# Designing a nanobody against a Leucobacter FUR-family regulator

The target was a FUR-family transcriptional regulator from Leucobacter.

Target sequence: MAEGYGVPARRIREAGLRVTAARVRVWEALHATPHSSVSELALCLGASGPQASLQTLHNAVNDLTRAGLLRRVELPGSAVARYETRVGDAHHHLQCTRCGHVVDVDCAHVTGACLDGDIAGLGVVSSVEVVFRGLCAECAEELA

Starting nanobody, numbered sequentially along its chain: EVQLVESGGGLVQAGGSLRLSCVASGIGIRGLFLAWYRQPPGNERDWVATIHGEIIAYADSVKGRFTVSRDNAKNTLYLQMNSLEPEDTATYYCWDVRRDIWGQGTLVTVSS

Predicted structure:
Amino acid sequence: MAEGYGVPARRIREAGLRVTAARVRVWEALHATPHSSVSELALCLGASGPQASLQTLHNAVNDLTRAGLLRRVELPGSAVARYETRVGDAHHHLQCTRCGHVVDVDCAHVTGACLDGDIAGLGVVSSVEVVFRGLCAECAEELA
Amino acid sequence: EVQLVESGGGLVQAGGSLRLSCVASGIGIRGLFLAWYRQPPGNERDWVATIHGEIIAYADSVKGRFTVSRDNAKNTLYLQMNSLEPEDTATYYCWDVRRDIWGQGTLVTVSS
């Protein structure tokens, strides 16, 4: 199935949400530049128009997240949550300590017994998140 | 240390054009979340434009007249300003949004 301009509207509708310009614009902005906070979205979408207010953006992000169309990402040292459209898989993140970029890390690149969710009867695991902290490829090349 | 240095400001007549530069040092500009702001005399800083990844956004007051671009080889962010108006008179700043680093600013004066 092709992932085109009309796909966010269809996905939003299929998730039980009314399609609004704000919801479509937020999804498209996060698709193009993942791992953005709401305040960063405001800068990317501009200060004008009916969907420019921070409250409208917060509401759209929350509705889309609750509907399963966005994933909320919380990173160490960040006071704000970030969001992405990549959902439904077990990927993780690298936070670049030099430039602040956040890079997706596929589950195949992450190994270790702690990642299978078996915590020896201490409870029932519902999710596992791994955050790597270091240098993205570009910053590593610049310092090499 | 990471620094941003703006240049290219000056005096220009209404209807004219200027191109501002923001040169980064200490970090590569590719992929950075960057913005242009301006501070008119006696006023607070106003957002002008944003570039983040493939997204470029402009304030309504500058749409169609200003263009943001970057040149990774020169490690420089540009603001091309066309059809300048006296209301565009301001000190222009570039900002690394995620690192919260500002340049020193470059003054643009548009005379009528």
């Amino acid at each position: 199935m092709a992932e085109g301009y009309g796909v966010p509207a269809r996905r939003i509708r299929e998730a039980g949400l009314r399609v609004t310009a704000a919801r479509v614009r937020v999804w498209e902005a996060l698709h193009a530049t993942p791992h953005s906070s709401v305040s960063e979205l405001a800068l990317c979408l501009g200060a004008s128009g009916p969907q420019a207010s921070l409250q409208t953006l917060h509401n759209a992000v929350n509705d889309l997240t609750r509907a399963g169309l966005l994933r909320r990402v919380e990173l160490p040292g960040s006071a704000v949550a970030r969001y992405e459209t990549r959902v439904g898989d077990a990927h993780h993140h690298l936070q670049c300590t030099r430039c602040g970029h956040v890079v997706d890390v596929d589950c195949a690149h992450v190994t270790g017994a702690c990642l299978d969710g078996d915590i020896a009867g201490l409870g029932v695991v519902s999710s596992v998140e791994v955050v790597f902290r270091g240098l993205c490829a570009e910053c590593a090349e610049e310092l090499a | 240390e990471v620094q941003l240095v703006e240049s290219g400001g000056g005096l220009v007549q209404a209807g004219g054009s200027l191109r501002l530069s923001c040169v980064a040092s200490g970090i590569g500009i590719r992929g950075l979340f960057l913005a242009w702001y301006r501070q008119p005399p006696g006023n607070e800083r106003d957002w002008v434009a944003t570039i983040h990844g493939e997204i470029i956004a402009y304030a309504d007051s500058v749409k169609g007249r200003f263009t943001v671009s970057r040149d990774n080889a020169k490690n420089t962010l540009y603001l091309q300003m066309n059809s300048l108006e006296p209301e565009d008179t301001a000190t222009y700043y570039c900002w690394d949004v995620r690192r919260d680093i500002w340049g020193q600013g470059t003054l643009v004066t548009v005379s009528s």

All structures and binding outcomes here came from computer predictions, and none was measured.

1. The predicted verdict on I27V, F33P and R98F together was greatly reduced binding, and the starting design remained the current lead. The binder's Ile27, in CDR1, had rested against target Arg98 and Cys99, and its Phe33 against target Glu40, Leu43 and Cys44. In CDR3, binder Arg98 had formed a salt bridge with target Glu40 and a hydrogen bond to the His35 backbone. Phenylalanine can make neither, but the variant could not be placed reliably, so no single substitution could be blamed.

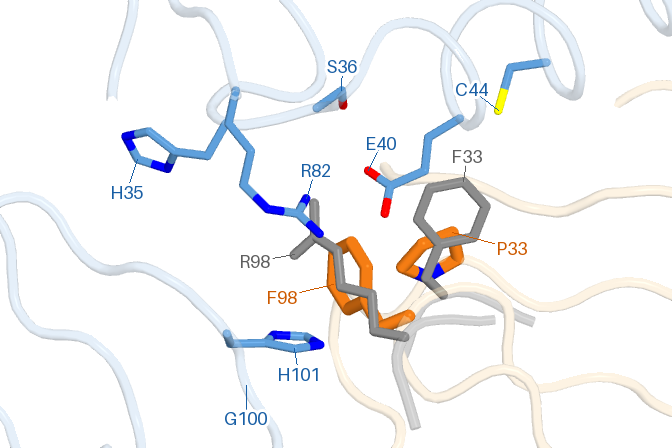
R98F and F33P near target His35, Glu40 and Cys44, with old side chains in gray, new ones in orange and target residues in blue. In every panel, a dashed line is a polar contact in that particular model; the description keeps to bonds found in a majority of the models.

2. G31H, in CDR1, was predicted to stabilize binding and became the current lead. Gly31 had made no consistent contact, whereas the histidine lay against target His101 and Glu138 and hydrogen-bonded to the latter. A polar ring probably suited this site by filling empty space while offering the carboxylate a partner. The gain came despite binder Thr50 losing touch with target Cys44.

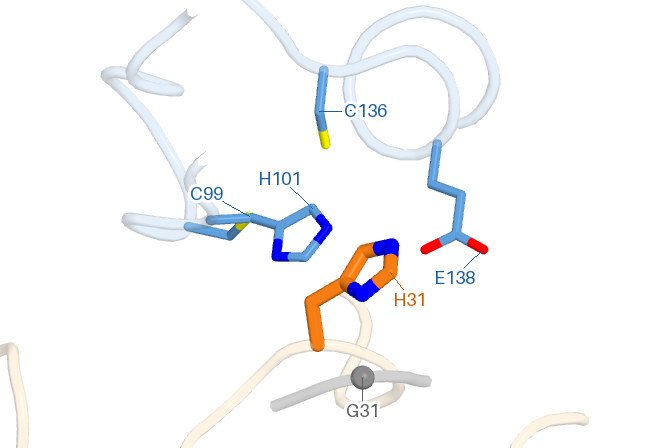
G31H beside target Cys99, His101 and Glu138.

3. Against the target, the E54T form was predicted to perform on a par with the current lead and was not kept. Glu54, in CDR2, had only grazed target Thr33, and the threonine only grazed target Ala32. So far out on the rim, the negative charge apparently mattered little.

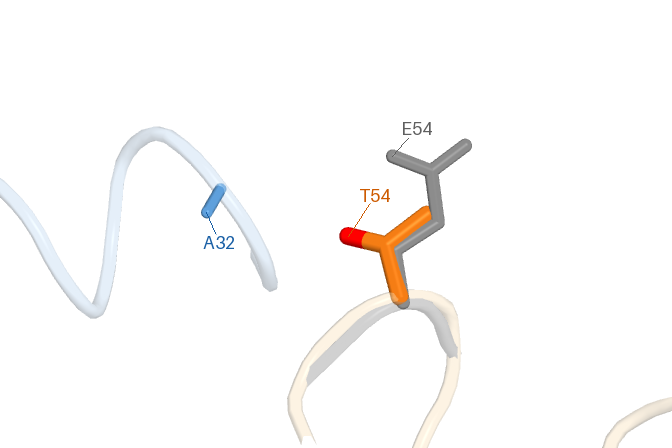
E54T near target Ala32.

4. Per the model, L32K, F33P and R99L together probably boosted affinity, and all were carried forward. In CDR1, Lys32 leaned on target Cys99 as the leucine had, while Pro33 kept the phenylalanine's contact with target Glu40 but not those with Leu43 and Cys44. In CDR3, Leu99 traded the arginine's hydrogen bond to the target Arg98 backbone for contact with Cys99, a reasonable partner for a nonpolar side chain.

Elsewhere, new hydrogen bonds joined the binder's Ile29 backbone to target Glu138 and binder His52 to target Ser36. Binder His31 let go of Glu138, and the Gly28 backbone lost its bond to target Glu142. The credit could not be divided, but Pro33 was evidently tolerable here, which shifted suspicion for step 1 toward I27V or R98F.

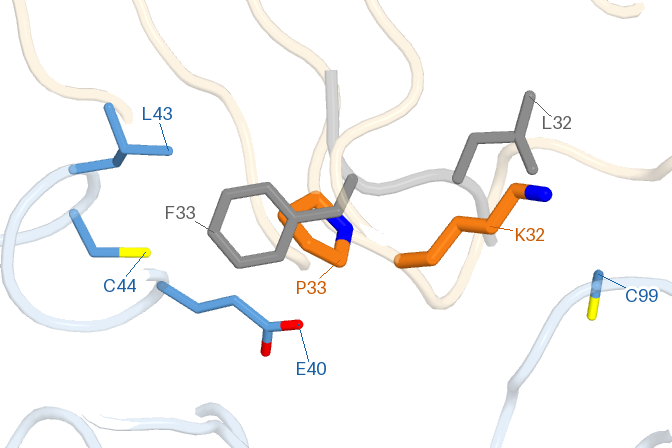
F33P and L32K with target Glu40, Leu43, Cys44 and Cys99.

5. E54T, tried again in the new background, had a neutral influence on predicted binding and was left out. The glutamate now had no regular partner, and the threonine again just brushed target Ala32, much as in step 3.

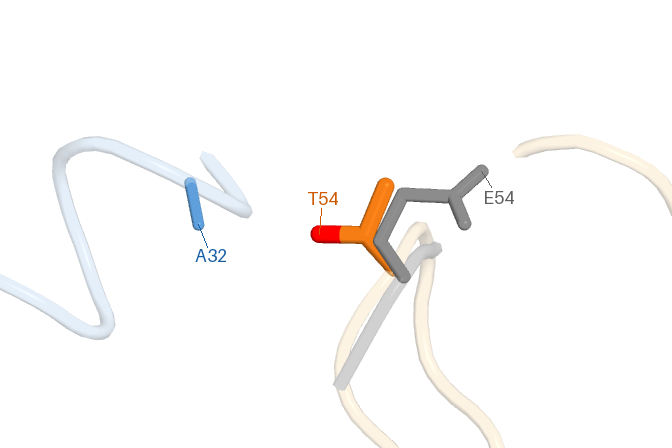
E54T and nearby target Ala32.

6. With L99Y, the modelled interaction was undermined, so the leucine stayed. The tyrosine rested on target Arg98 instead of Cys99, and the neighboring binder Arg98 lost a hydrogen bond to the target Gly100 backbone. The larger, rigid ring may have been unable to settle where the leucine fitted.

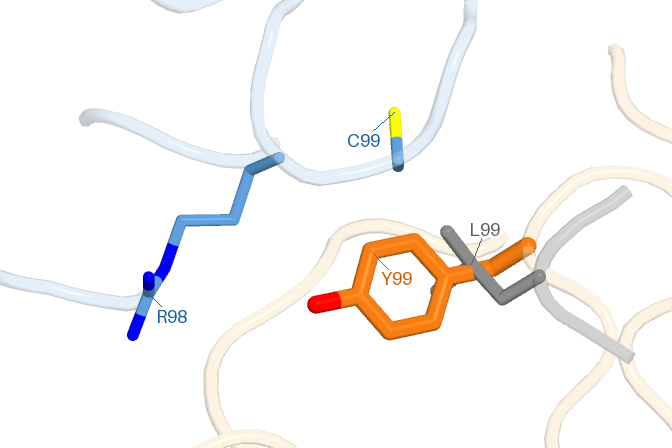
L99Y beside target Arg98 and Cys99.

7. The verdict on K32R, T50E and L99G was a steep drop in predicted binding, and the set was discarded. Binder Lys32 and Leu99 had both touched target Cys99, and Thr50, in CDR2, had sat against target Leu43. No dependable arrangement emerged for the variant. Putting a carboxylate against a leucine and removing the side chain at 99 were both plausible costs, though neither was tested alone.

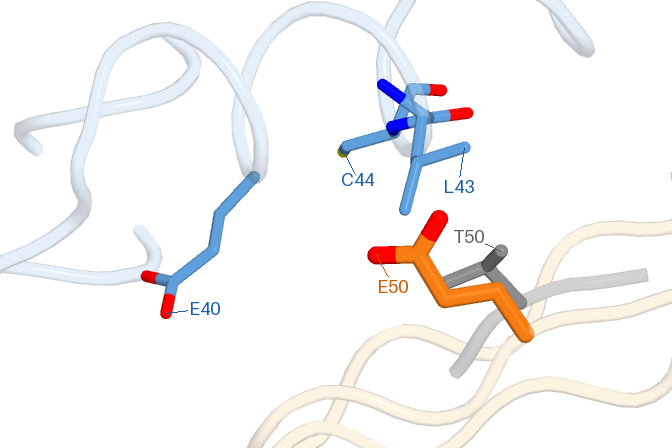
T50E near target Glu40, Leu43 and Cys44.

8. I56T, in CDR2, came out neutral for predicted binding and was not adopted. Ile56 had no lasting contact, and the threonine only skimmed target Cys44. Binder His52 lost its hydrogen bond to target Ser36 with little consequence, suggesting that this bond was dispensable.

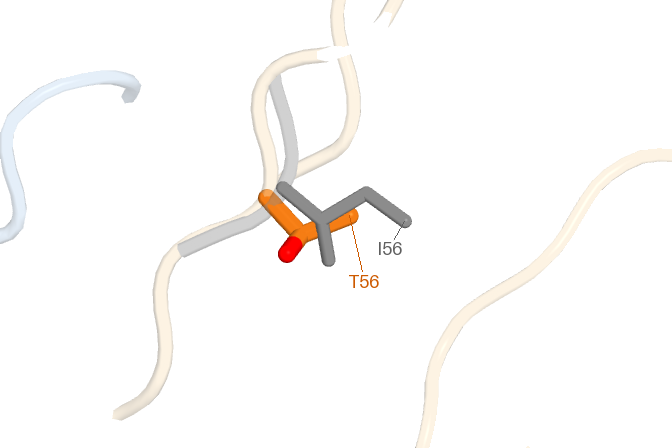
I56T, with no target residue close enough to be drawn.

9. The form carrying P33L, T50R and L99T was predicted to perform far worse than the current lead and was dropped. Binder Pro33, Thr50 and Leu99 had contacted target Glu40, Leu43 and Cys99 respectively, and the model found no convincing placement for the variant. As in step 7, a charge had been introduced beside Leu43. That hinted at a site unsuited to either sign, although position 99 had also changed both times.

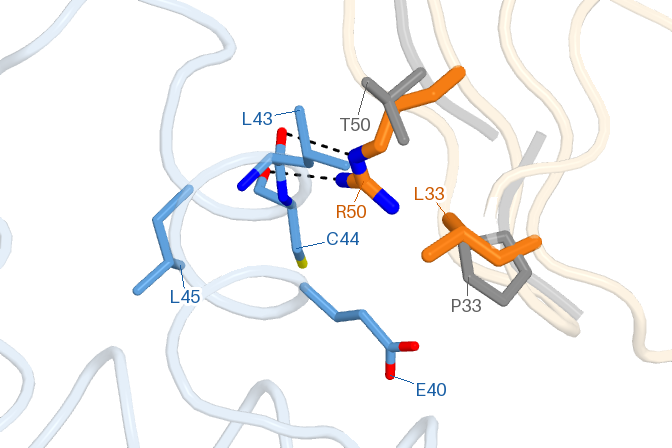
T50R and P33L near target Glu40, Leu43 and Cys44.

10. Per the model, A57S probably did not alter affinity, and the alanine was retained. This CDR2 residue had nestled against target Cys44, while the serine hydrogen-bonded to the target Leu43 backbone instead. A small nonpolar contact and a small polar one seemed to be worth about the same.

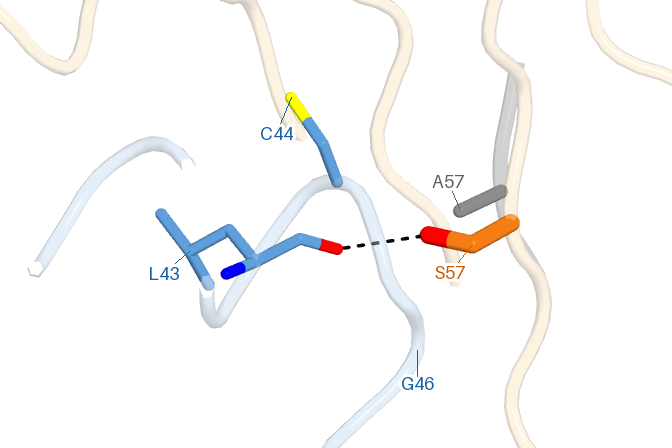
A57S beside target Leu43, Cys44 and Gly46.

11. A57L, at the same position, strongly disfavored binding in the prediction and was rejected. The leucine touched target Cys44 just as the alanine had, so the contacts did not explain the drop. Since serine had been tolerated, size was the likeliest cause: there may have been little room against this part of the target helix.

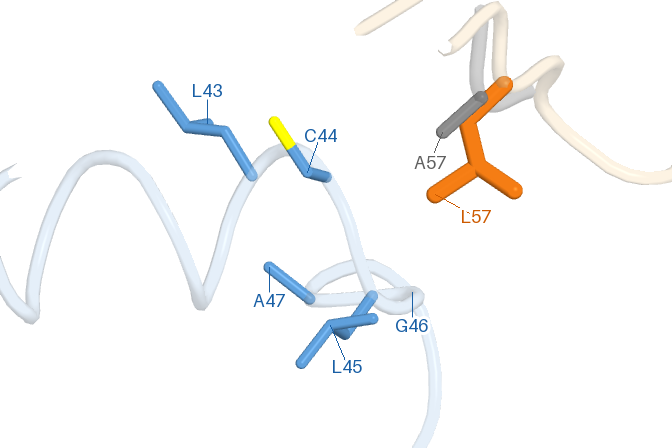
A57L with target residues Leu43 through Ala47.

12. With G53R, V97T and L99D, the predicted interaction was severely undermined, and the current lead stood. Binder Gly53, in CDR2, had been at the edge of target Thr33, while Val97 and Leu99, in CDR3, had covered target Leu43 and Cys99. The variant's position on the target was too uncertain to interpret. Making both CDR3 residues polar could have spoiled those contacts, but so bulky a replacement for glycine might also have contributed.

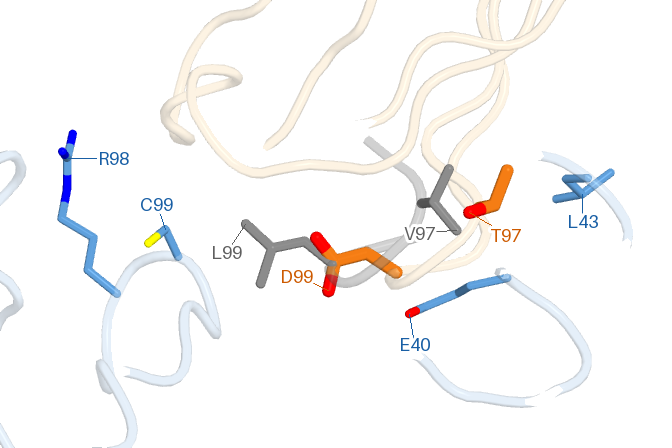
V97T and L99D near target Leu43, Arg98 and Cys99.

13. The predicted verdict on T50L was reduced binding, so the threonine stayed. The leucine kept the contact with target Leu43 and reached Cys44 as well, but binder Ala57 lost its own hold on Cys44. The larger side chain may have crowded its neighbor away, which would explain why extra nonpolar surface did not help.

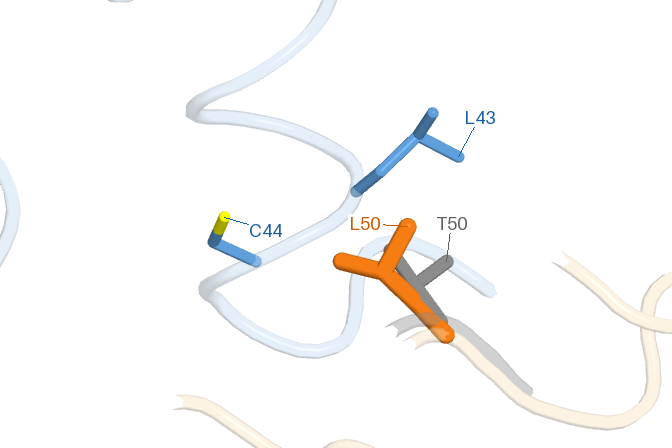
T50L beside target Leu43 and Cys44.

14. K32S was predicted to stabilize binding and became the current lead. The lysine had touched target Cys99, whereas the serine had no stable partner. Binder Arg98 gained contact with target Gly100 but lost its hydrogen bond to the His35 backbone and its close packing with Glu40, though the salt bridge survived. The binder's Ile29 backbone also released target Glu138. These changes did not account for the gain; perhaps a short, uncharged residue simply let the loops settle more comfortably.

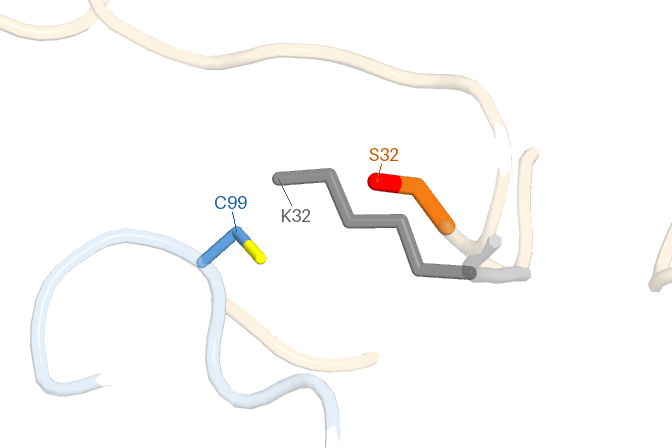
K32S near target Cys99.

15. The form with I29E, H31L and V97T was predicted to perform much worse than the current lead and was set aside. Binder Ile29 had no persistent contact, His31 had lain against target His101, and Val97 against target Leu43. No trustworthy complex was obtained. The set removed the histidine that had helped in step 2, added a negative charge to a loop near target Glu138, and repeated V97T from step 12. Any of these could have been responsible.

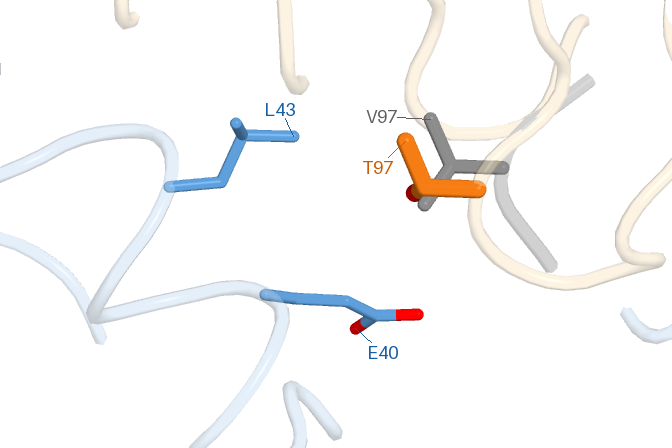
V97T near target Glu40 and Leu43.

16. Per the model, P33F, H52R and G53E together probably lowered affinity sharply, and none was kept. Phe33 regained target Leu43 and Cys44 alongside Glu40. In CDR2, Arg52 kept the histidine's contacts with target Thr33 and Ser36 and bonded to the Pro34 backbone, but lost Cys44. Glu53 pressed on Thr33, which the glycine had hardly reached. Binder Arg98 recovered its backbone hydrogen bonds to target His35 and Gly100 and its packing with Glu40, while packing with Gly100 was lost. The richer contacts did not explain the outcome, though burying new charges in CDR2 may have been costly.

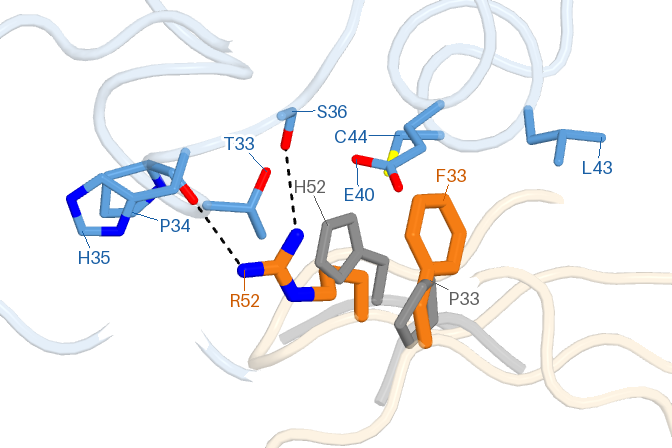
H52R and P33F with target Thr33, Pro34, Ser36, Glu40 and Cys44.

17. I55M, in CDR2, had a neutral influence on predicted binding and was not taken up. Ile55 had spanned target Ala29, Ala32, Thr33 and Cys44, and the methionine held all but Ala32. Framework Trp47 of the binder also lost target Gly46. This largely nonpolar patch seemed to accept either hydrophobic shape.

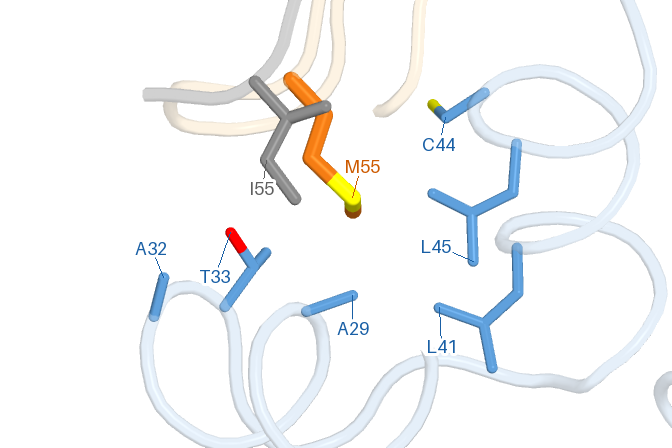
I55M among target Ala29, Ala32, Thr33 and Cys44.

The best design overall was the one from step 14, carrying G31H, L32S, F33P and R99L relative to the start. It was predicted to bind far better than the starting nanobody, and its interface was modelled with confidence.

Final sequence: EVQLVESGGGLVQAGGSLRLSCVASGIGIRHSPLAWYRQPPGNERDWVATIHGEIIAYADSVKGRFTVSRDNAKNTLYLQMNSLEPEDTATYYCWDVRLDIWGQGTLVTVSS

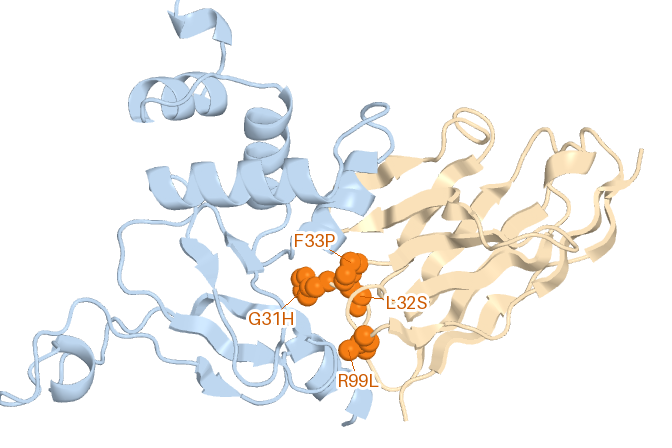
The whole final complex, with the target in pale blue, the binder in pale orange and side chains that differ from the start as orange spheres.

For this target, the predictions favored a close, mostly nonpolar fit around its Leu43 and Cys44. On the binder, that meant threonine rather than leucine at 50, alanine or serine at 57, and isoleucine or methionine at 55, with His52 and Val97 alongside. Around target Cys99 and His101, they favored histidine at binder position 31, serine over lysine at 32, and leucine over tyrosine at 99, with Ile27 also touching Cys99. Binder Arg30 and Arg98 formed salt bridges to target Glu138 and Glu40, and Pro33 sat against Glu40, though the value of each was never isolated. Binder positions 54 and 56 were indifferent to threonine.

The clearest thing to avoid was extra bulk at binder positions 50, 57 and 99. Introducing charge at 50, 52 or 53, or a polar residue at 97, also accompanied large predicted losses, but only in combination with other substitutions.